Q: The target is malate dehydrogenase from leotiomyceta: MVKAVVAGASGGIGQPLSLLLKNSPLIDELALYDVVNTPGVAADLSHISSRAKISGHLPANDGAKAAFKDADIIVIPAGIPRNGDLLPMQRAPL

The starting nanobody is: EVQLVESGGGLVQPGGSLRLSCAASGFTFDLGTYYWVRQAPGKGLEWVATIINLFDEIYYVDSVKGRFTISRDNAKKSLYLQMNSLRAEDTAVYYCARSNIIIPGRPDPQDLFDYRGQGTLVTVSS

Predicted starting complex, target first:
Amino acid sequence: MVKAVVAGASGGIGQPLSLLLKNSPLIDELALYDVVNTPGVAADLSHISSRAKISGHLPANDGAKAAFKDADIIVIPAGIPRNGDLLPMQRAPL
Amino acid sequence: EVQLVESGGGLVQPGGSLRLSCAASGFTFDLGTYYWVRQAPGKGLEWVATIINLFDEIYYVDSVKGRFTISRDNAKKSLYLQMNSLRAEDTAVYYCARSNIIIPGRPDPQDLFDYRGQGTLVTVSS
């Protein structure tokens, strides 16, 4: 089982990345995380007949914890502001 | 468990060539961000090359552009660094490394290694 997360999934770069990952045969679970809109983005992409099971997550109700749990891969659009709100605490600089 | 094992280092004369290999095990090779980094004697780690498998993106530090080529073989779960026109300043222990974090368009790892091999020594000397 391979889980991927898109952090910043609702933005202009994040949505195309989420689409690309939804179509990937390498991924079994795709979690979308952002401060807004991810349940809607996930619902739109869930209509694609592909392997990955998709879910949308928001910060409310420990949504980041649910999104990043057991993640094998985290994809982050390069244009995401680095305020720290979208990144899990467990990721440390080298 | 996850492992990265480098090989192919050795002694070579300036202007010569070497091909480094990195065998990966214990994770999905087709995903993630893979790096070659190096550490010259008494120096810190220097980023050399990046390949982002999912997006087929490849990047190099300026000092090796045109001389080094990073590549992969997904069937063998292996990463390679072809090093041509070697110079004395290329002398270093070379490591392959992997991050579970993919940031398209960001070429160097900064601080984001999850896994690193034991290294292979390349010595470029007359």
């Amino acid at each position: 089982m391979v889980k991927a997360v898109v952090a910043g999934a609702s933005g202009g770069i994040g949505q195309p990345l989420s689409l690309l990952l939804k179509n990937s045969p390498l991924i079994d679970e795709l979690a979308l995380y952002d401060v807004v809109n991810t349940p809607g983005v996930a619902a739109d992409l869930s209509h694609i007949s592909s392997r990955a099971k998709i879910s949308g997550h928001l910060p409310a109700n420990d949504g980041a914890k649910a999104a990043f749990k057991d993640a094998d891969i985290i994809v982050i659009p390069a244009g995401i502001p680095r305020n720290g709100d979208l990144l899990p605490m467990q990721r440390a600089p080298l | 468990e996850v492992q990265l094992v480098e090989s192919g280092g050795g002694l070579v004369q300036p202007g010569g060539s070497l091909r480094l290999s990195c065998a990966a095990s214990g994770f999905t090779f087709d995903l993630g961000t893979y790096y070659w980094v190096r550490q010259a004697p008494g120096k810190g780690l220097e980023w050399v090359a990046t390949i982002i498998n999912l997006f087929d993106e490849i990047y190099y530090v300026d000092s090796v552009k045109g001389r080094f080529t990073i590549s992969r073989d997904n069937a063998k779960k292996s990463l390679y660094l072809q090093m041509n026109s070697l110079r004395a300043e290329d002398t270093a222990v070379y490591y392959c490394a992997r991050s579970n974090i993919i940031i398209p368009g960001r070429p160097d790892p900064q601080d984001l290694f999850d896994y690193r091999g034991q290294g292979t020594l390349v010595t470029v000397s007359s």

A: All structures and outcomes here are computed predictions, assessed at the binding interface, rather than measurements.

Q: Numbering each chain sequentially, what does Asn100→Pro do in the binder's CDR3?

A: It leaves predicted binding about the same, so the starting design remains the current lead. Asparagine and proline both form a backbone hydrogen bond with target Ile74. Proline has no amide hydrogen to donate, which suggests that the bond uses this position's carbonyl oxygen.

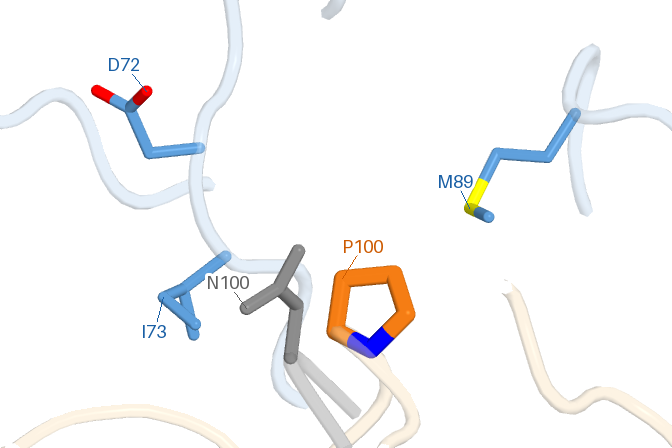
Asn100→Pro near target Asp72, Ile73 and Met89, with the old side chain gray, the new one orange and target residues blue. Each close-up shows one of several predicted models, with close polar atoms joined by dashes; the description keeps to bonds found in a majority of the models.

Q: What about Ile103→Leu, further along that loop?

A: This replacement is predicted to improve binding and is carried forward. Either side chain rests against target Ile76, but binder Arg106 now gains hydrogen bonds to the backbone of target Ile76 and Pro77. Moving the side chain's branch point outward may let the loop settle more comfortably.

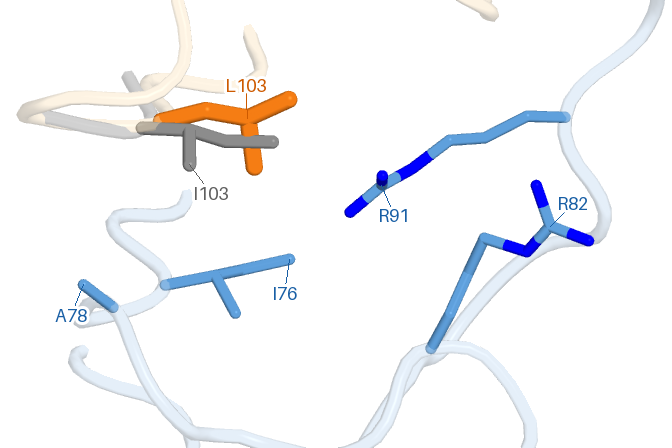
Ile103→Leu with target Ile76, Ala78, Arg82 and Arg91.

Q: How does Phe55→Leu fare in CDR2?

A: It underperforms in silico, so Phe55 stays. The aromatic ring reaches target Leu17 and Leu20 on a helix and Val75 on a strand. Leucine reaches only Leu17, and the pose shifts. It is probably too small to span this hydrophobic patch.

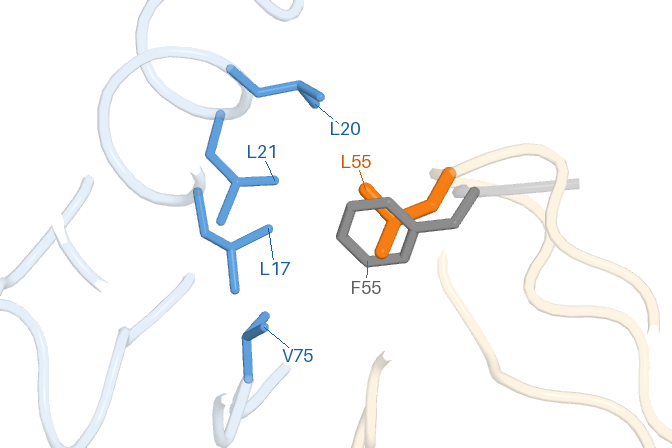
Phe55→Leu with target Leu17, Leu20, Leu21 and Val75.

Q: What happens with Asn100→Trp + Leu103→Ile + Gln110→Ile, all in CDR3?

A: The combination is predicted to impair binding severely and is dropped. In the current lead, these positions respectively bond to target Ile74, touch Ile76 and hydrogen-bond to Arg82. The variant has no reliable pose. It undoes the favorable replacement at 103, but the loss cannot be assigned to any one change.

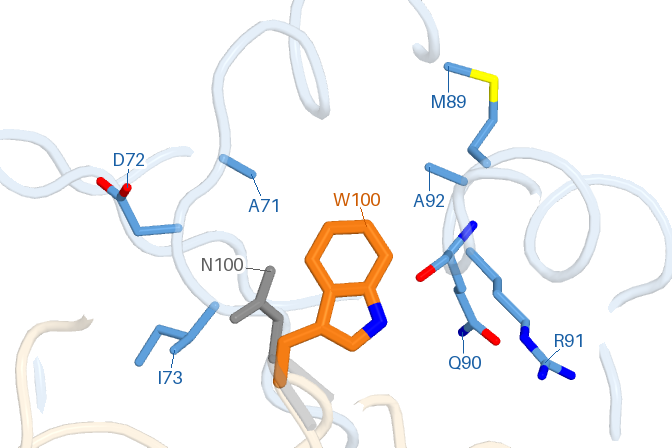
Asn100→Trp with target Ala71 to Ile73 and Met89 to Ala92.

Q: And Asn100→Tyr + Ile101→Met + Leu103→Asp?

A: This also underperforms by a wide margin in silico, and the current lead stands. Binder Asn100 bonds to the backbone of target Ile74, while Ile101 and Leu103 both lie against target Ile76. The variant cannot be placed with confidence. A charge beside Ile76 could be costly, though this round does not isolate it.

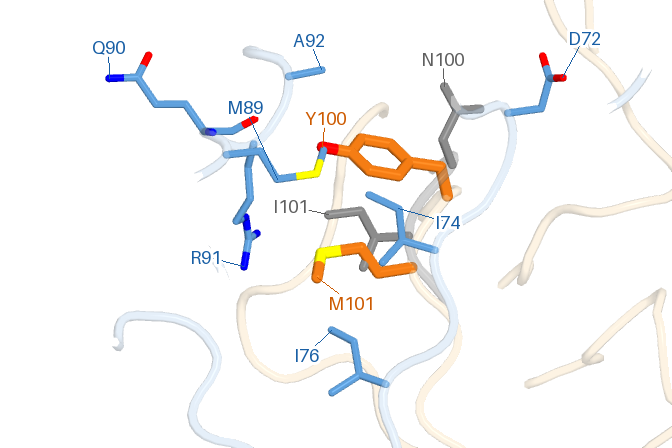
Asn100→Tyr + Ile101→Met with target residues including Asp72, Ile74, Ile76 and Met89.

Q: What does Thr28→Phe do in CDR1?

A: It is predicted to impair binding and is not kept. Neither residue makes a lasting contact with the target. The variant adopts a different pose, but the local contacts do not explain the loss.

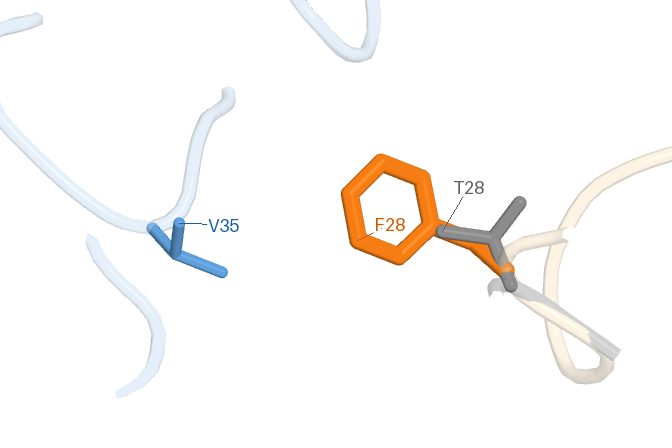
Thr28→Phe with target Val35, the old binder laid onto the new pose.

Q: Back in CDR3, how about Leu112→Val?

A: It performs about equally in silico, so Leu112 stays. Leucine has no consistent partner, whereas valine touches target Arg91 and hydrogen-bonds to it through its own backbone. Added contacts do not necessarily make a better design.

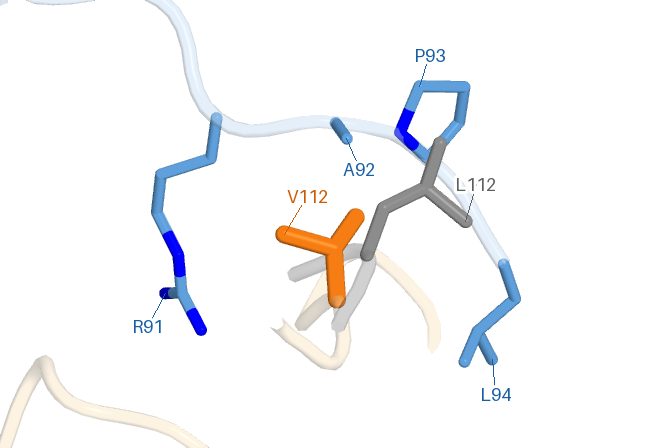
Leu112→Val with target Arg91, Ala92, Pro93 and Leu94.

Q: What comes of Leu103→Ile + Asp108→Pro + Gln110→Ile?

A: The set underperforms in silico and is discarded. In the current lead, Leu103 meets target Ile76, Gln110 bonds to target Arg82, and Asp108 has no stable contact. The variant's pose is too uncertain to compare. Reverting position 103 may contribute, as may stiffening the loop with proline.

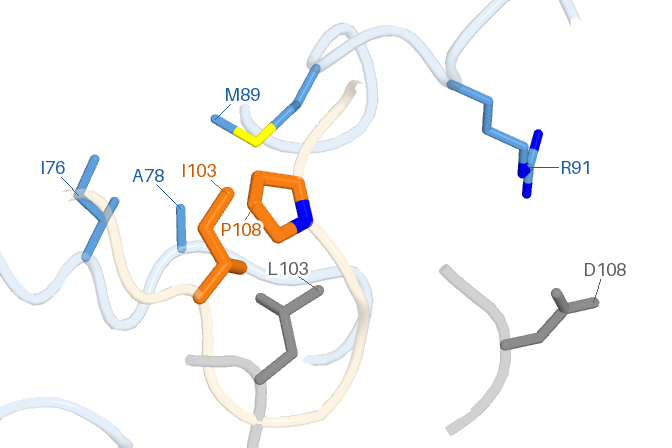
Leu103→Ile + Asp108→Pro with target Ile76, Ala78, Met89 and Arg91.

Q: And Asp30→Thr in CDR1, together with Ile101→Val + Asp111→Ile in CDR3?

A: Together they are predicted to impair binding, and none is kept. Beforehand, Asp30 grazes target Leu26, Ile101 leans on target Ile76, and Asp111 has no regular partner. No dependable pose emerges afterward. Shortening Ile101 might weaken its packing, but the effects cannot be separated.

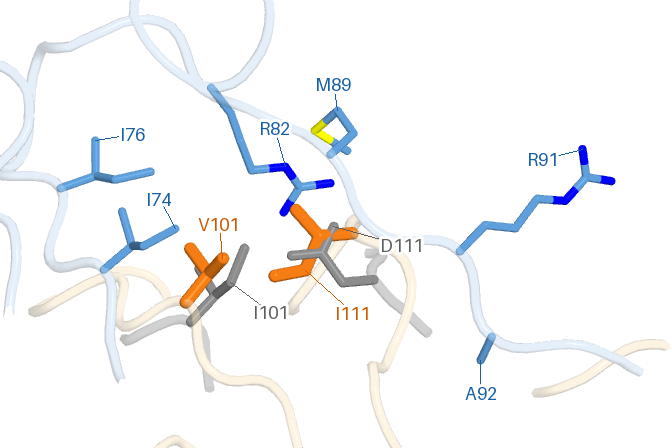
Ile101→Val + Asp111→Ile with target residues including Ile74, Ile76, Arg82 and Met89.

Q: What does Ile101→Glu do alone?

A: It underperforms heavily in silico, so Ile101 remains. The contact with target Ile76 gives way to an uncertain pose. A likely reason is that glutamate would have to shed water from its charged group to sit on this nonpolar surface.

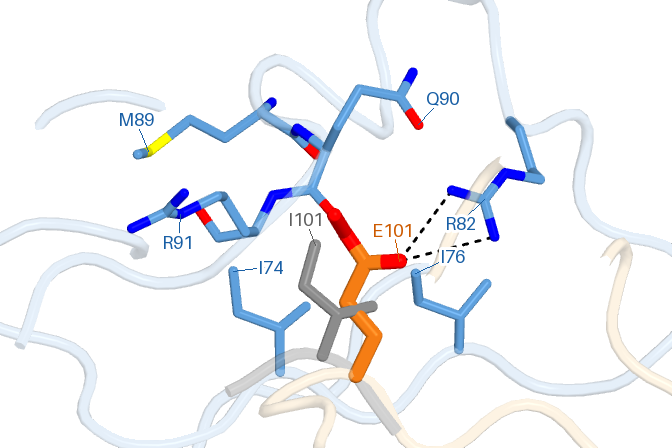
Ile101→Glu with target residues including Ile74, Ile76, Arg82 and Met89.

Q: How about Asn100→Asp?

A: It is predicted to impair binding sharply and is rejected. Asparagine makes the backbone bond to target Ile74, while the aspartate variant finds no convincing placement. The two are nearly the same shape, so charge is the likely cause, perhaps through repulsion from nearby target Asp72.

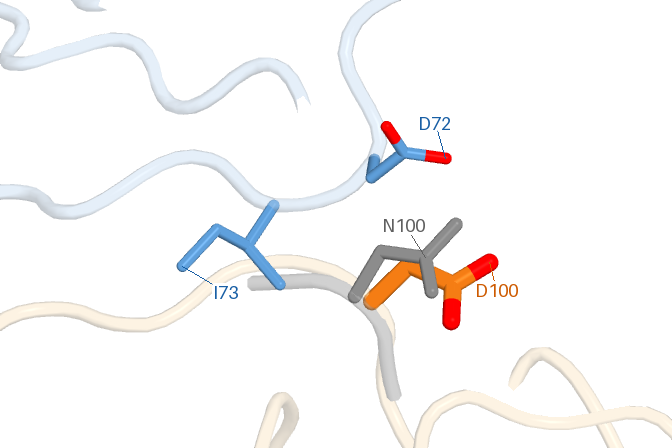
Asn100→Asp with target Asp72 and Ile73, the variant laid onto the earlier pose.

Q: What is the effect of Pro109→Asn in CDR3?

A: The variant greatly underperforms in silico, and Pro109 is retained. Proline has no persistent target contact here, and the variant has no trustworthy pose, so contacts offer no explanation. The ring may help hold the loop in a suitable shape.

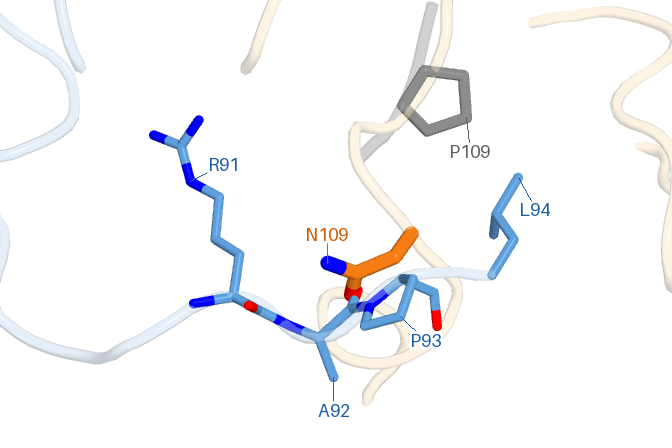
Pro109→Asn with target Arg91 to Leu94, the variant laid onto the earlier pose.

Q: And Ile102→Met?

A: That is predicted to impair binding, so Ile102 stays. Methionine keeps the backbone bonds to target Ile74 and Ile76 but loses the packing against Ile73 and Val75. Binder Asp30, Pro104 and Arg106 gain contacts with target Leu26, Leu17 and Ala78 respectively, apparently without compensating. Branched isoleucine seems to fit the strand better than flexible methionine.

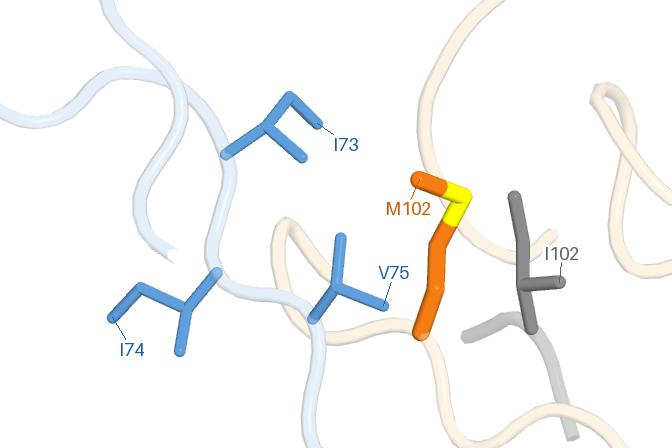
Ile102→Met with target Ile73, Ile74 and Val75.

Q: What about Leu54→Trp + Phe55→Gln + Ile102→Val, across CDR2 and CDR3?

A: This variant underperforms severely in silico and is set aside. The original residues cover hydrophobic parts of the target's helix and strand, including Leu21, Leu17 and Val75, and the variant's placement is unresolved. Added bulk, added polarity and a shorter side chain could each disturb that fit.

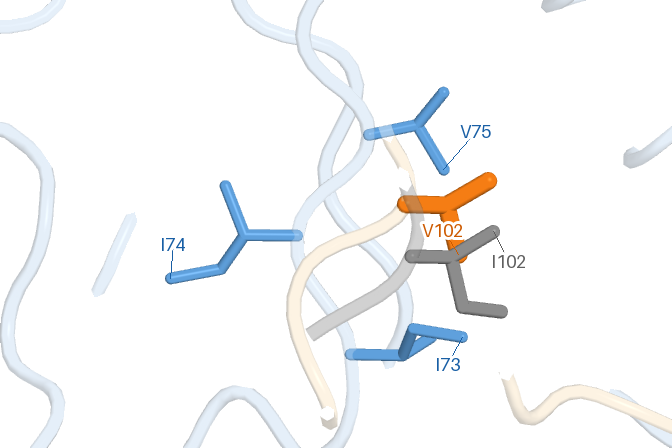
Ile102→Val with target Ile73, Ile74 and Val75.

Q: How does Leu31→Val fare in CDR1?

A: It outperforms the current lead in silico and takes its place. Valine touches the same target residues as leucine: Val2, Leu26 and Ile73. Elsewhere, binder Leu54 reaches target Leu26, and target Arg82 gains a hydrogen bond with the binder's Pro109 backbone and contact with its Leu112. The shorter side chain may let the binder seat more closely.

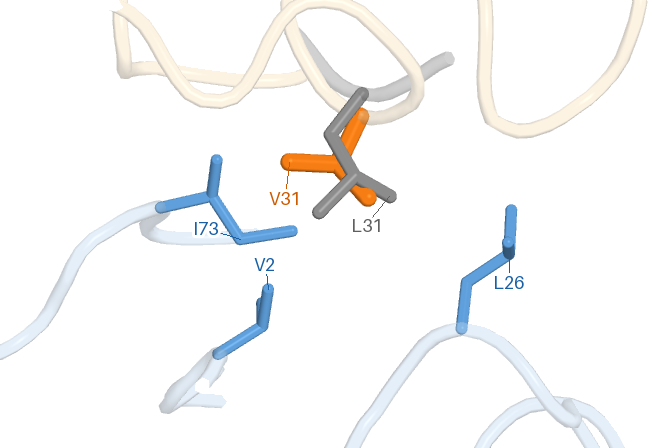
Leu31→Val with target Val2, Leu26 and Ile73.

Q: What does Pro104→Leu do in CDR3?

A: It is predicted to impair binding, and proline is kept. Proline touches target Val75, while leucine adds Leu17, Pro77 and a backbone bond with Ile76. However, binder Ile102 loses target Ile73, Leu103 loses target Arg82, and Arg106 loses its bond to target Ile76. The local gains seem to come at the expense of the surrounding loop.

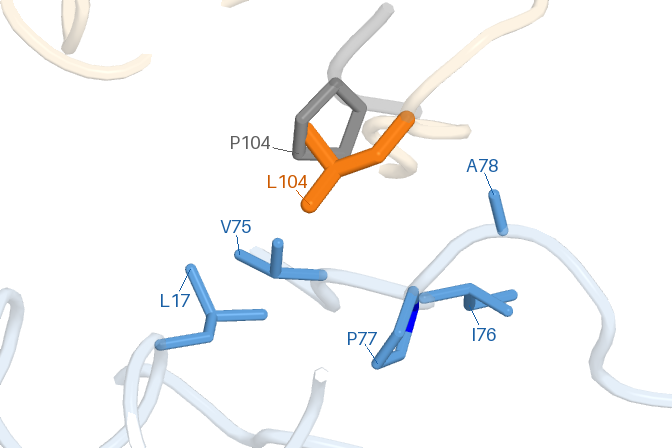
Pro104→Leu with target Leu17 and Val75 to Ala78.

Q: And Asn100→Ser?

A: It underperforms in silico and is not adopted. Serine preserves the backbone bond with target Ile74 and adds a hydrogen bond to the backbone of Asp72, while binder Leu54 loses contact with target Leu26. That loss may matter, but the contacts do not clearly explain the result.

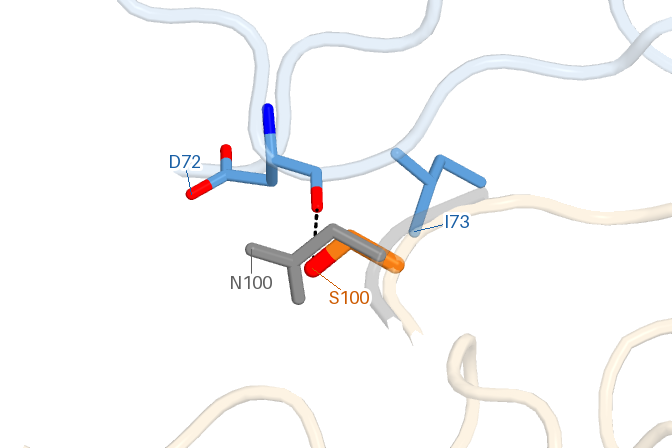
Asn100→Ser with target Asp72 and Ile73.

Q: What happens with Gly32→Tyr + Asn100→Lys + Gln110→Ile?

A: The combination is predicted to improve binding and becomes the current lead. In CDR1, where glycine has no steady partner, Tyr32 lies against target Asp72 and Ile73 and hydrogen-bonds to the Asp72 backbone. Lys100 keeps the backbone bond with target Ile74, touches Asp72 and bonds to the backbone of Ala71. Ile110 gives up glutamine's contact with target Arg82. Binder Pro109 also loses its bond to Arg82, and binder Leu54 its contact with target Leu26.

Filling space with tyrosine and putting a positive charge near target Asp72 are both plausible benefits, but no single replacement can take the credit.

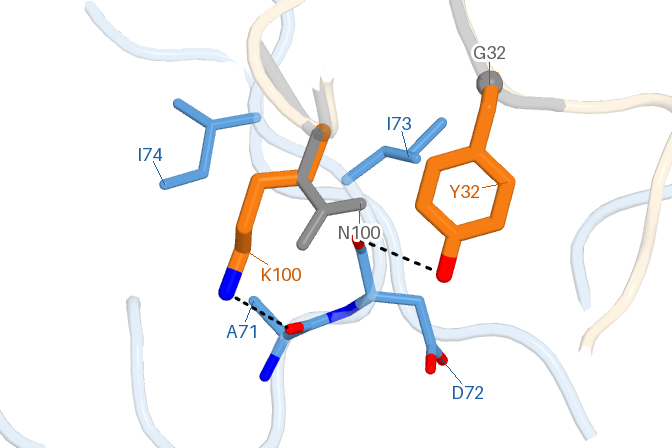
Gly32→Tyr + Asn100→Lys with target Ala71, Asp72, Ile73 and Ile74.

Q: Which design ranks best overall?

A: The one carrying Leu31→Val + Gly32→Tyr + Asn100→Lys + Ile103→Leu + Gln110→Ile. It far outperforms the start in silico, and its interface is predicted with confidence.

Its sequence is: EVQLVESGGGLVQPGGSLRLSCAASGFTFDVYTYYWVRQAPGKGLEWVATIINLFDEIYYVDSVKGRFTISRDNAKKSLYLQMNSLRAEDTAVYYCARSKIILPGRPDPIDLFDYRGQGTLVTVSS

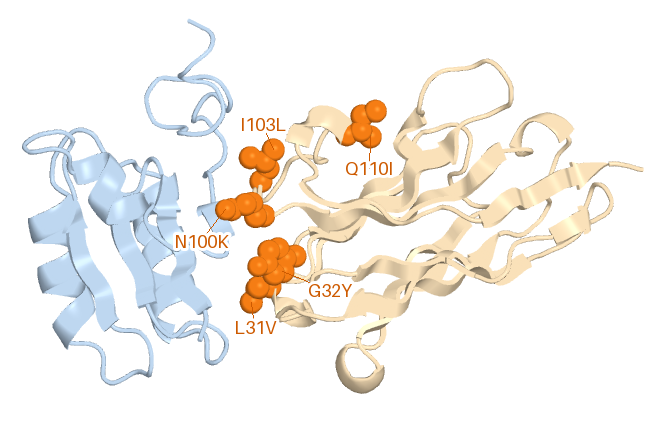
The whole final complex, with the target pale blue, the binder pale orange and side chains that differ from the start as orange spheres.

Q: What does this target want from a binder?

A: The predictions favor a CDR3 that pairs with the target's backbone, from binder positions 100 and 102 to target Ile74 and Ile76, with hydrophobic side chains alongside. Binder Ile101 meets target Ile74 and Met89, Ile102 meets Ile73 and Val75, and Leu103 meets Ile76 and Arg82. They also favor aromatic Phe55 beside Leu54 on the target's leucine-rich helix, and compact Val31 against target Val2, Leu26 and Ile73.

Around that core, the best modelled design uses polar contacts. Binder Tyr32 and Lys100 together engage target Ala71 and Asp72, Arg106 bonds to the backbone of target Ile76, Pro77 and Ile80, and Asp111 forms a salt bridge with target Arg82.

The predictions argue against acidic residues at binder positions 100 and 101, trimming Phe55 to leucine, methionine at 102, serine at 100 and phenylalanine at 28. They favor keeping Pro104 and Pro109, which may matter more for the loop's shape than for their own contacts.